User: My target is a DUF2442 domain-containing protein from Cyanobacteriota, possibly just one domain of it: MSSMVVKQILSWQIPPDVPNLPANLMSGAIVRLTIEFDGHGYCLLVKETNGDYTFSEWHASLKTAEKRATQLFSPKGRDWETVGLQ
My starting binder is this nanobody: QVQLVESGGGLVQAGGSLRLSCAASGFTSDNDVMHWYRQAPGKEREWVAAINAGDGSLHYADSVKGRFTISRDNAKNTVYLQMNSLKPEDTAVYYCNVEIFYSPDDYDEYWGQGTQVTVSA

Structure prediction before any mutation:
């Protein structure tokens, strides 16, 4: 069973005041955020567009994956594009 | 009151194997997810593997697929990470983490103290 993107922000520019921003990611950097459903849960994937930052984390619920993305990168609920909803 | 205690770390040569344990106490739930994370010096903590008590499913980061196996002994409330074909880049402090869900949106999270794994070239 292949994974399926359910939420994404294809081009997220890191704001200047993100608390607890990962040390190897700079404000103003552009990342792609995706959340993929794998049949059992949700994988938060983050990749810097023009750099080396990558991140992956599995979560049992969509809300925990979204909360984690907000904690690290500051997108809000309205910033996500919903993809592949059933 | 929730405690997670990791053990089984050590020094091993590349290509070798180790088995980590995470003994959990202070909660009773079949609606929890247990994770392994690791943190190498100078790097941020990265997720390694998860086991969902609810449906029994297992999940792995791409960097460890095929080499690491997560498992759980429910009678002992203990999660294991079997690490095979170890590489120097697997060197890190390995942390156990649990998410205990009361509802899909309401959970508590706990961390262990970590156990050091060192893989020599």
């Amino acid at each position: 069973m292949s994974s399926m993107v359910v939420k994404q922000i294809l081009s997220w520019q890191i704001p200047p005041d993100v608390p607890n921003l990962p040390a190897n990611l700079m404000s103003g950097a552009i990342v792609r955020l995706t959340i993929e459903f794998d049949g059992h849960g949700y994988c938060l994937l983050v990749k810097e567009t023009n750099g080396d930052y990558t991140f992956s984390e599995w979560h049992a619920s969509l809300k925990t994956a979204e909360k984690r993305a907000t904690q690290l990168f500051s997108p809000k609920g309205r910033d996500w594009e919903t993809v592949g909803l059933q | 009151q929730v405690q997670l205690v990791e053990s089984g770390g050590g020094l091993v040569q590349a290509g070798g194997s180790l088995r980590l344990s995470c003994a959990a106490s202070g909660f009773t739930s079949d609606n929890d997810v247990m994770h392994w994370y690791r943190q190498a010096p100078g790097k941020e903590r990265e997720w390694v593997a998860a086991i969902n008590a609810g449906d029994g499913s297992l999940h792995y980061a791409d960097s460890v697929k095929g080499r690491f196996t997560i498992s759980r002994d429910n009678a002992k409330n203990t999660v294991y990470l079997q690490m095979n074909s170890l590489k120097p880049e697997d060197t890190a402090v390995y942390y156990c983490n649990v998410e205990i869900f009361y509802s899909p949106d309401d959970y508590d999270e706990y961390w262990g103290q970590g156990t050091q794994v060192t893989v020599s070239a």
How does it sit?

Advisor: Every structure and outcome here is computed, and none is measured. Numbering runs sequentially along each chain, without an antibody scheme.

The nanobody's V33, H35, W47, A50 and H59 gather around W58 on a target strand, with H59 also hydrogen bonding to it. Framework Y37 hydrogen bonds to the neighbouring target E57, and framework E44 rests against target P22. In CDR2, D55 hydrogen bonds to the target's loop residue H40, which S57 and H59 also touch. CDR3 reaches a target helix and the loop before it: F101 lies against A60 and T64, D105 against K63, and Y107 against T64.

User: In the first round, do the binder replacements N52R, D55N, S57A and Y107D hurt binding?

Advisor: Yes, they are predicted to hurt it. The variant has no reliable pose, so only the old contacts offer clues. N52 only grazes the target, but D55 and S57 hold target H40, and Y107 covers target T64. Disturbing both patches may be too much, though no single replacement can be blamed.

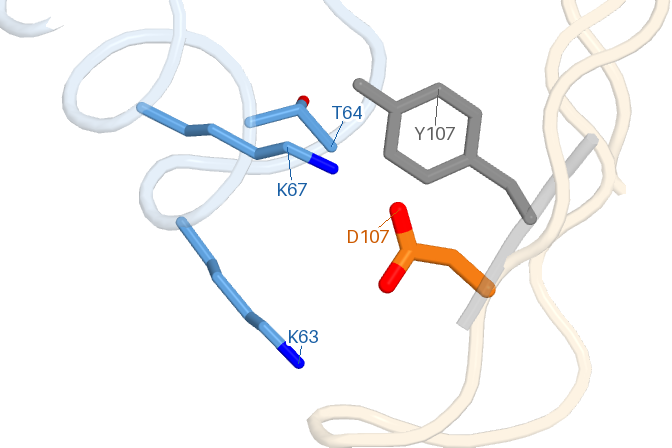
Y107D beside target K63, T64 and K67, with the old side chain gray, the new one orange and target residues blue. Each close-up shows one of several predicted models, with close polar atoms joined by dashes; the description keeps to bonds found in a majority of the models.

User: Comment on whether V33L, S57E, F101I and P104E favour or disfavour binding.

Advisor: They disfavour it in the model, which finds no convincing placement. V33 and F101 stay hydrophobic but change shape, perhaps fitting less well against target W58 and A60 respectively. The glutamates add charge beside target H40 and S61. The starting design remains the running best.

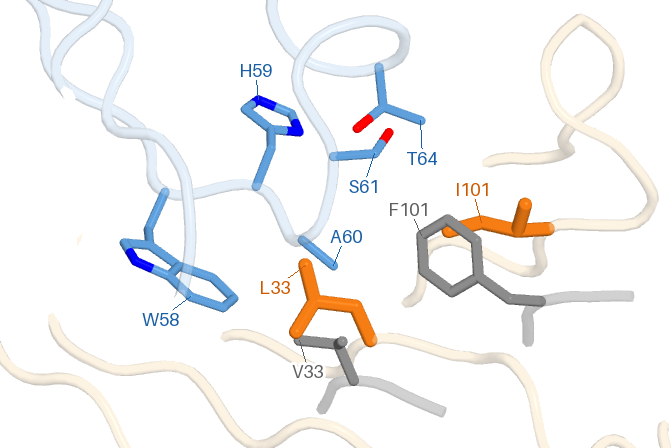
V33L and F101I with target W58, H59, A60, S61 and T64.

User: Identify the impact of G54K with Y107N on binding strength.

Advisor: Predicted strength increases greatly, and this becomes the running best. Position 54 in CDR2 has no stable target contact before or after, and the smaller N107 only brushes target T64. Binder N52 now packs against target W58, while H35 slips away from it. These contacts don't readily explain so large a gain.

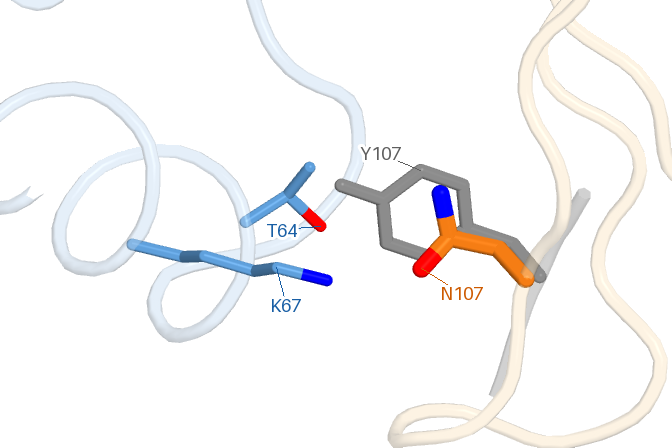
Y107N beside target T64 and K67.

User: Does adding S57G and F101L hurt binding?

Advisor: Yes, predicted binding suffers badly, and the pose becomes uncertain. Glycine removes the side chain lying against target H40 and may loosen CDR2, while leucine takes away the flat ring on target A60. Either could be responsible.

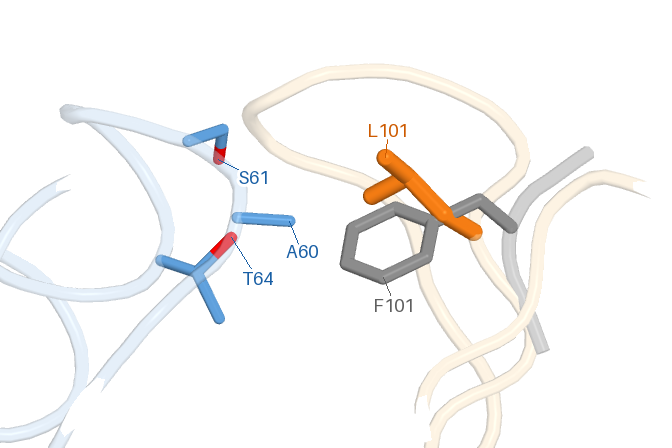
F101L overlaid on the earlier pose, with target A60, S61 and T64.

User: Does H35K favour or disfavour binding?

Advisor: It favours binding in the model and joins the running best. In CDR1, H35 scarcely reaches target W58, whereas lysine hydrogen bonds to that residue's backbone, probably because it is longer and ends in a good donor. Binder E44 also trades a hydrogen bond to the backbone of target A23 for packing and a hydrogen bond with target Y53.

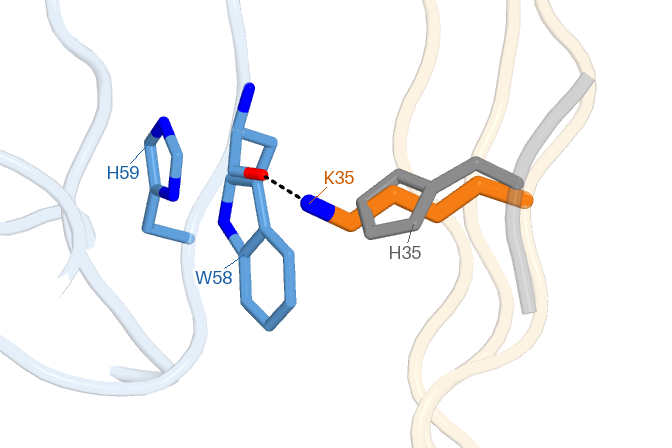
H35K beside target W58 and H59.

User: What is the impact of L58T with P104D?

Advisor: Predicted strength falls steeply, with no dependable pose. The binder's L58 in CDR2 has no lasting target contact, and P104 in CDR3 only skims target S61, so the contacts don't explain the loss. An effect on loop shape is possible.

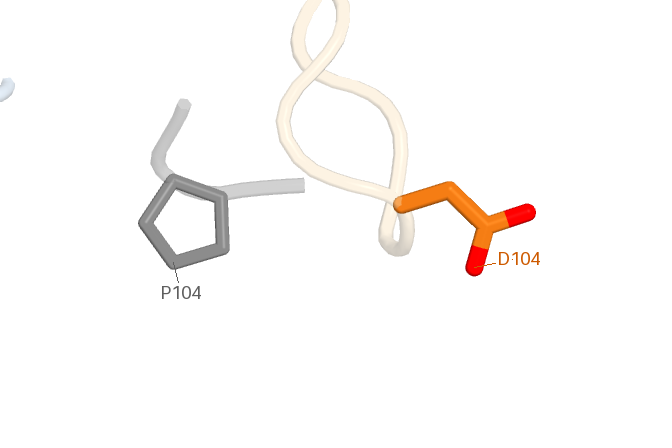
P104D overlaid on the earlier pose, with no target residue near enough to draw.

User: Does D55L hurt binding?

Advisor: Yes, severely, according to the prediction, and the binder no longer settles into a clear pose. D55 hydrogen bonds to target H40, which leucine's hydrocarbon side chain cannot do. As this replacement comes alone, it suggests that the polar link matters.

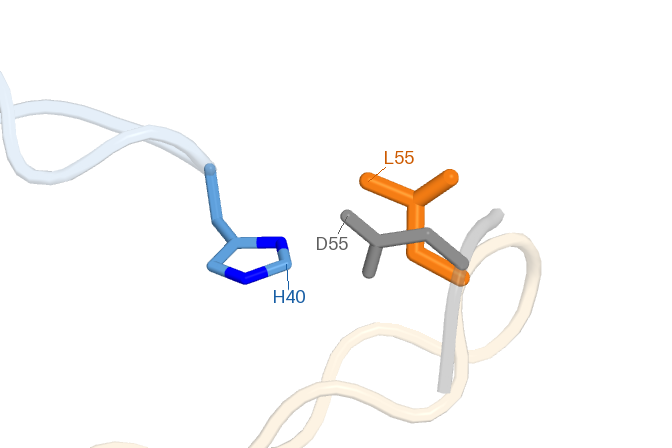
D55L overlaid on the earlier pose, with target H40.

User: Comment on whether N52I with E99Y favours binding.

Advisor: The pair strongly disfavours predicted binding and leaves the placement unresolved. N52 packs against target W58, where branched isoleucine may fit poorly. E99 in CDR3 lightly touches target T64, and tyrosine swaps its charge for a bulky ring. Their effects can't be separated here.

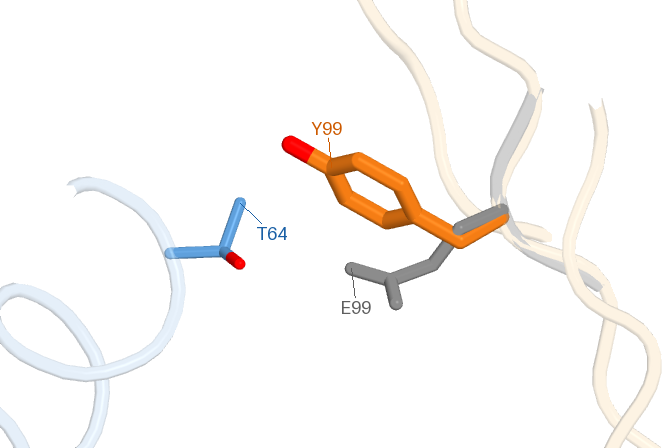
E99Y overlaid on the earlier pose, with target T64.

User: Identify the impact of E99D alone.

Advisor: Computed binding strength drops sharply, again without a trustworthy pose. Aspartate keeps the charge and is just one carbon shorter. E99's faint contact with target T64 doesn't account for this; perhaps its full reach helps support the binder's own structure.

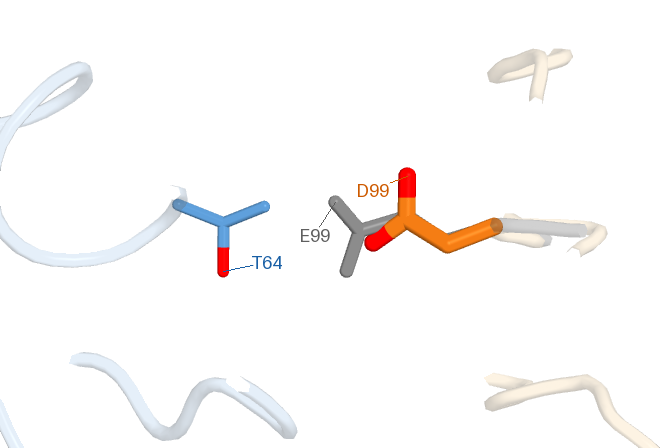
E99D overlaid on the earlier pose, with target T64.

User: Do D55N, H59M, F101L and P104D together hurt binding?

Advisor: Yes, the model ranks them far lower and cannot place the variant confidently. In the running best, binder H59 hydrogen bonds to target D38 and W58 and packs against H40 and W58. Methionine lacks that polar ring. The charge beside target H40, the ring on target A60 and a CDR3 proline also go, so the blame can't be assigned.

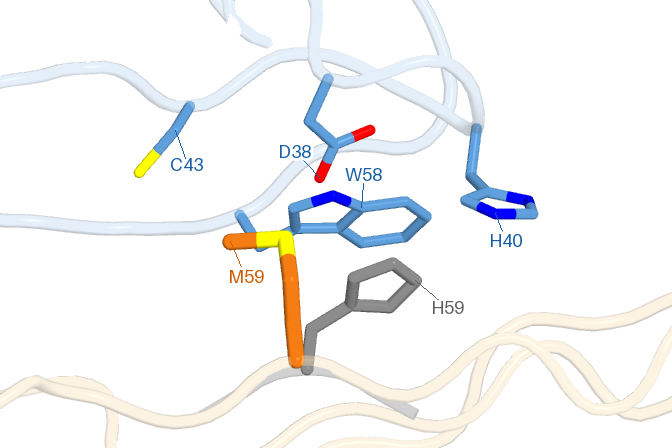
H59M overlaid on the earlier pose, with target D38, H40, C43 and W58.

User: Do N52Q, D55P, F101L and P104I favour or disfavour binding?

Advisor: They heavily disfavour it in the prediction, and no firm pose emerges. Proline cannot reproduce D55's hydrogen bond to target H40 and constrains the CDR2 backbone. That is a plausible cause, but the side chains facing target W58, A60 and S61 change too.

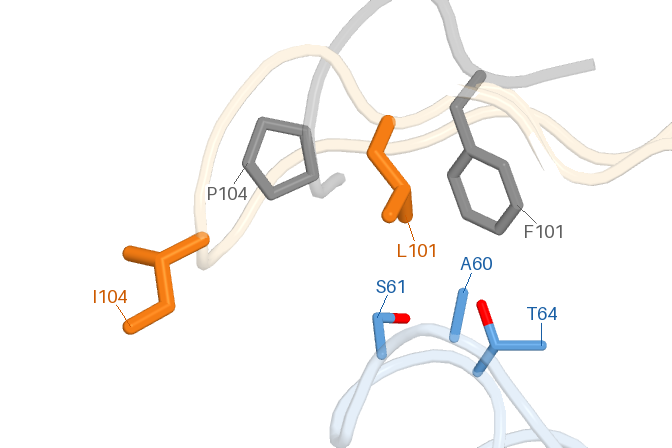
F101L and P104I with target A60, S61 and T64.

User: How does K35I with E109D affect binding strength?

Advisor: It is predicted to fall a long way, with the pose in doubt. Isoleucine has no side-chain donor for the backbone of target W58. E109 in CDR3 forms a salt bridge with target R68, which the shorter aspartate may not reach. The pair doesn't reveal which matters more.

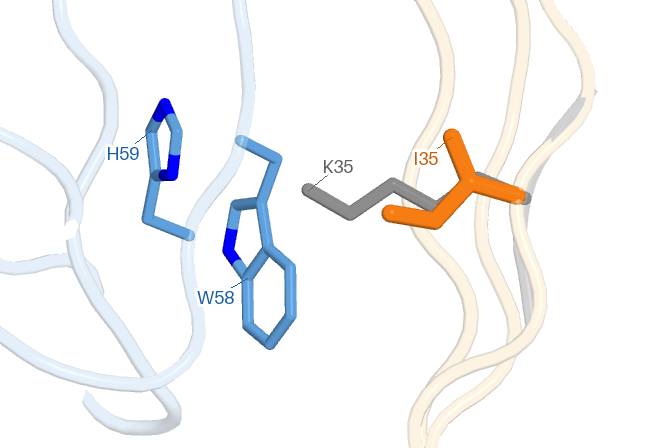
K35I overlaid on the earlier pose, with target W58 and H59.

User: Does N52K hurt binding?

Advisor: No, predicted binding is essentially unchanged. Lysine keeps the packing against target W58 and adds a hydrogen bond to the backbone of target H40, but binder Y37 loses its bond to target E57. The gain and loss may cancel. The running best keeps N52.

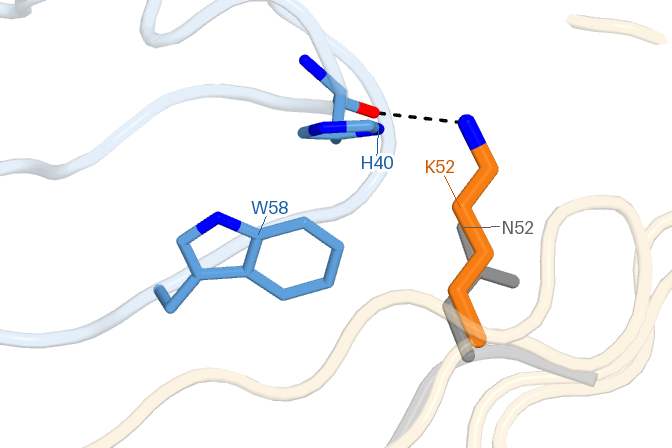
N52K with target H40 and W58.

User: Comment on whether D55T favours binding.

Advisor: It disfavours modelled binding. Threonine is polar, yet makes no steady target contact, so the bond to target H40 disappears. Binder N52 also leaves target W58, and binder E44 shifts from target Y53 back to A23. Polarity alone seems insufficient at 55; aspartate's shape and charge probably matter.

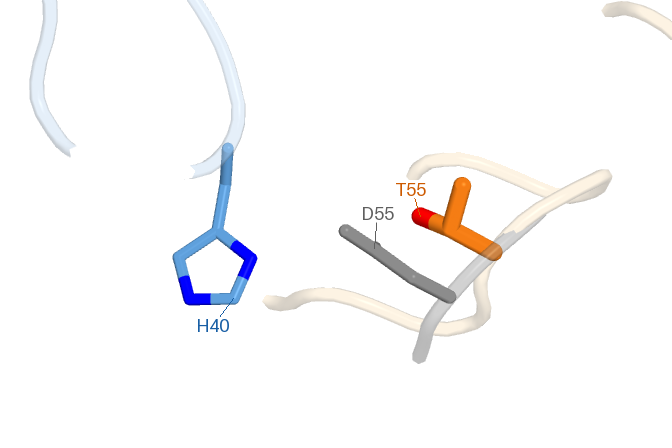
D55T beside target H40.

User: Identify the impact of N52R, D55E, P104V and N107S.

Advisor: Predicted strength decreases greatly. R52 packs against target W58 and hydrogen bonds to the backbone of target H40, as lysine does. However, E55 only grazes H40 despite keeping the charge, while V104 and S107 remain marginal contacts with target S61 and T64. Losing D55's bond is a likely contributor, though it isn't isolated here.

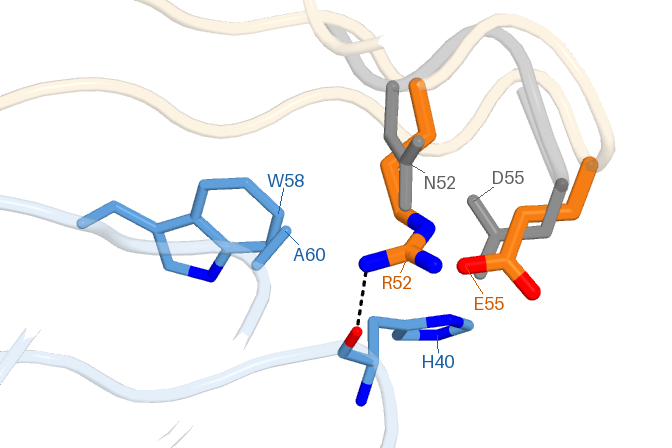
N52R and D55E with target H40, W58 and A60.

User: Do A50I, D55N, H59Y and N107G hurt binding?

Advisor: Yes, the computed loss is large, and no credible pose remains. A50 sits just at the edge of target W58, so isoleucine and the larger Y59 might crowd that region. Binder H59's bonds to target D38 and W58 and D55's bond to H40 are also at risk, while glycine may slacken CDR3.

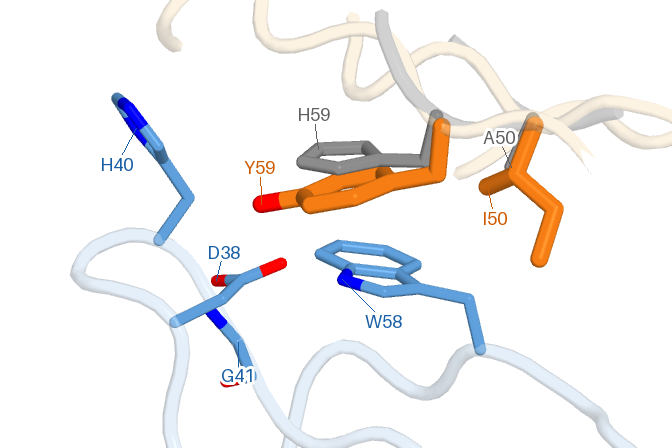
H59Y and A50I overlaid on the earlier pose, with target D38, H40, G41 and W58.

User: Do A53S, P104D, N107Y and E109D favour or disfavour binding?

Advisor: They favour predicted binding, giving a new running best. The restored Y107 packs against target T64, which F101 lets go, and binder D105 gains a hydrogen bond to target S61. S53 has no stable contact, D104 only brushes S61, and D109 gives up the salt bridge to target R68. No one replacement earns the credit, but P104D and E109D, both seen in earlier losing combinations, are evidently tolerated here.

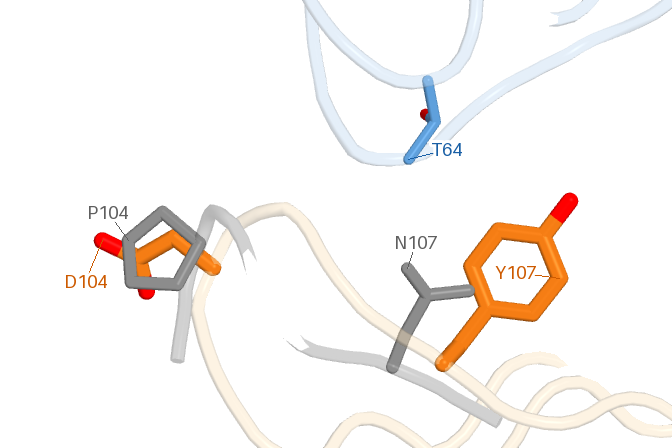
N107Y and P104D with target T64.

User: What is the impact of K35Q, F101Y, D104E and Y107W?

Advisor: Predicted strength declines markedly, and the pose shifts. Y101 stays on target A60, W107 spreads across target T64 and K67, E104 makes a backbone hydrogen bond with target S61, and binder A50 meets target W58. But Q35 loses the bond to W58's backbone, and binder Y37, E44 and D105 lose theirs to target E57, Y53 and S61 respectively. The added packing apparently cannot make up for that.

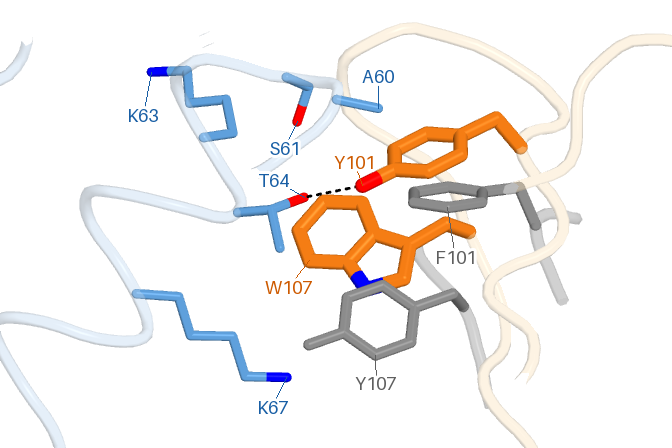
F101Y and Y107W with target A60, S61, K63, T64 and K67.

User: Which design is best overall?

Advisor: The one carrying H35K, A53S, G54K, P104D and E109D, with tyrosine back at 107: QVQLVESGGGLVQAGGSLRLSCAASGFTSDNDVMKWYRQAPGKEREWVAAINSKDGSLHYADSVKGRFTISRDNAKNTVYLQMNSLKPEDTAVYYCNVEIFYSDDDYDDYWGQGTQVTVSA
Its predicted binding is far better than the start's, and its interface is modelled with confidence.

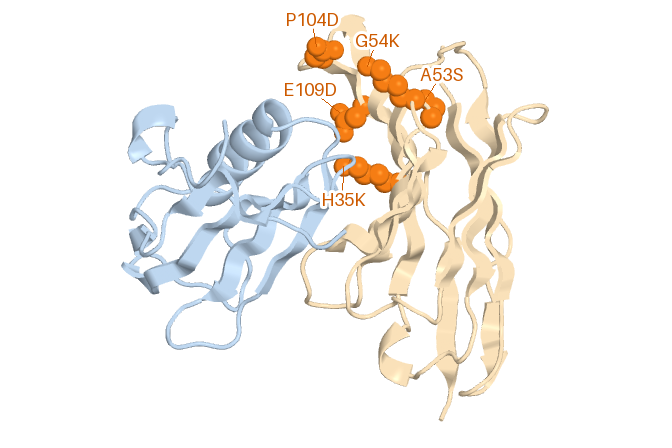
The final complex, with the target pale blue, the binder pale orange and side chains that differ from the start as orange spheres.

User: What does this target want from a binder?

Advisor: The predictions favour surrounding target W58 with binder V33, W47, N52 and H59, plus a long donor, K35, for its backbone. At target H40 they favour aspartate at 55, supported by small S57 and by H59, whose polar ring also bonds to target D38. Framework Y37 and E44 supply hydrogen bonds to target E57 and Y53.

Toward the helix, the favoured design sets aromatic F101 and Y107 on target A60 and T64, although asparagine at 107 also appears in a much improved design. Acidic D105 bonds to target S61 and lies against K63, while D106 forms a salt bridge with target K67.

The clearest things to avoid are replacing D55 and shortening E99, since both lower predicted binding on their own. Changes to binder S57, H59 or F101, or away from K35, also fare poorly, though only in combinations. An extra contact is no guarantee of a predicted gain, especially when existing hydrogen bonds are lost.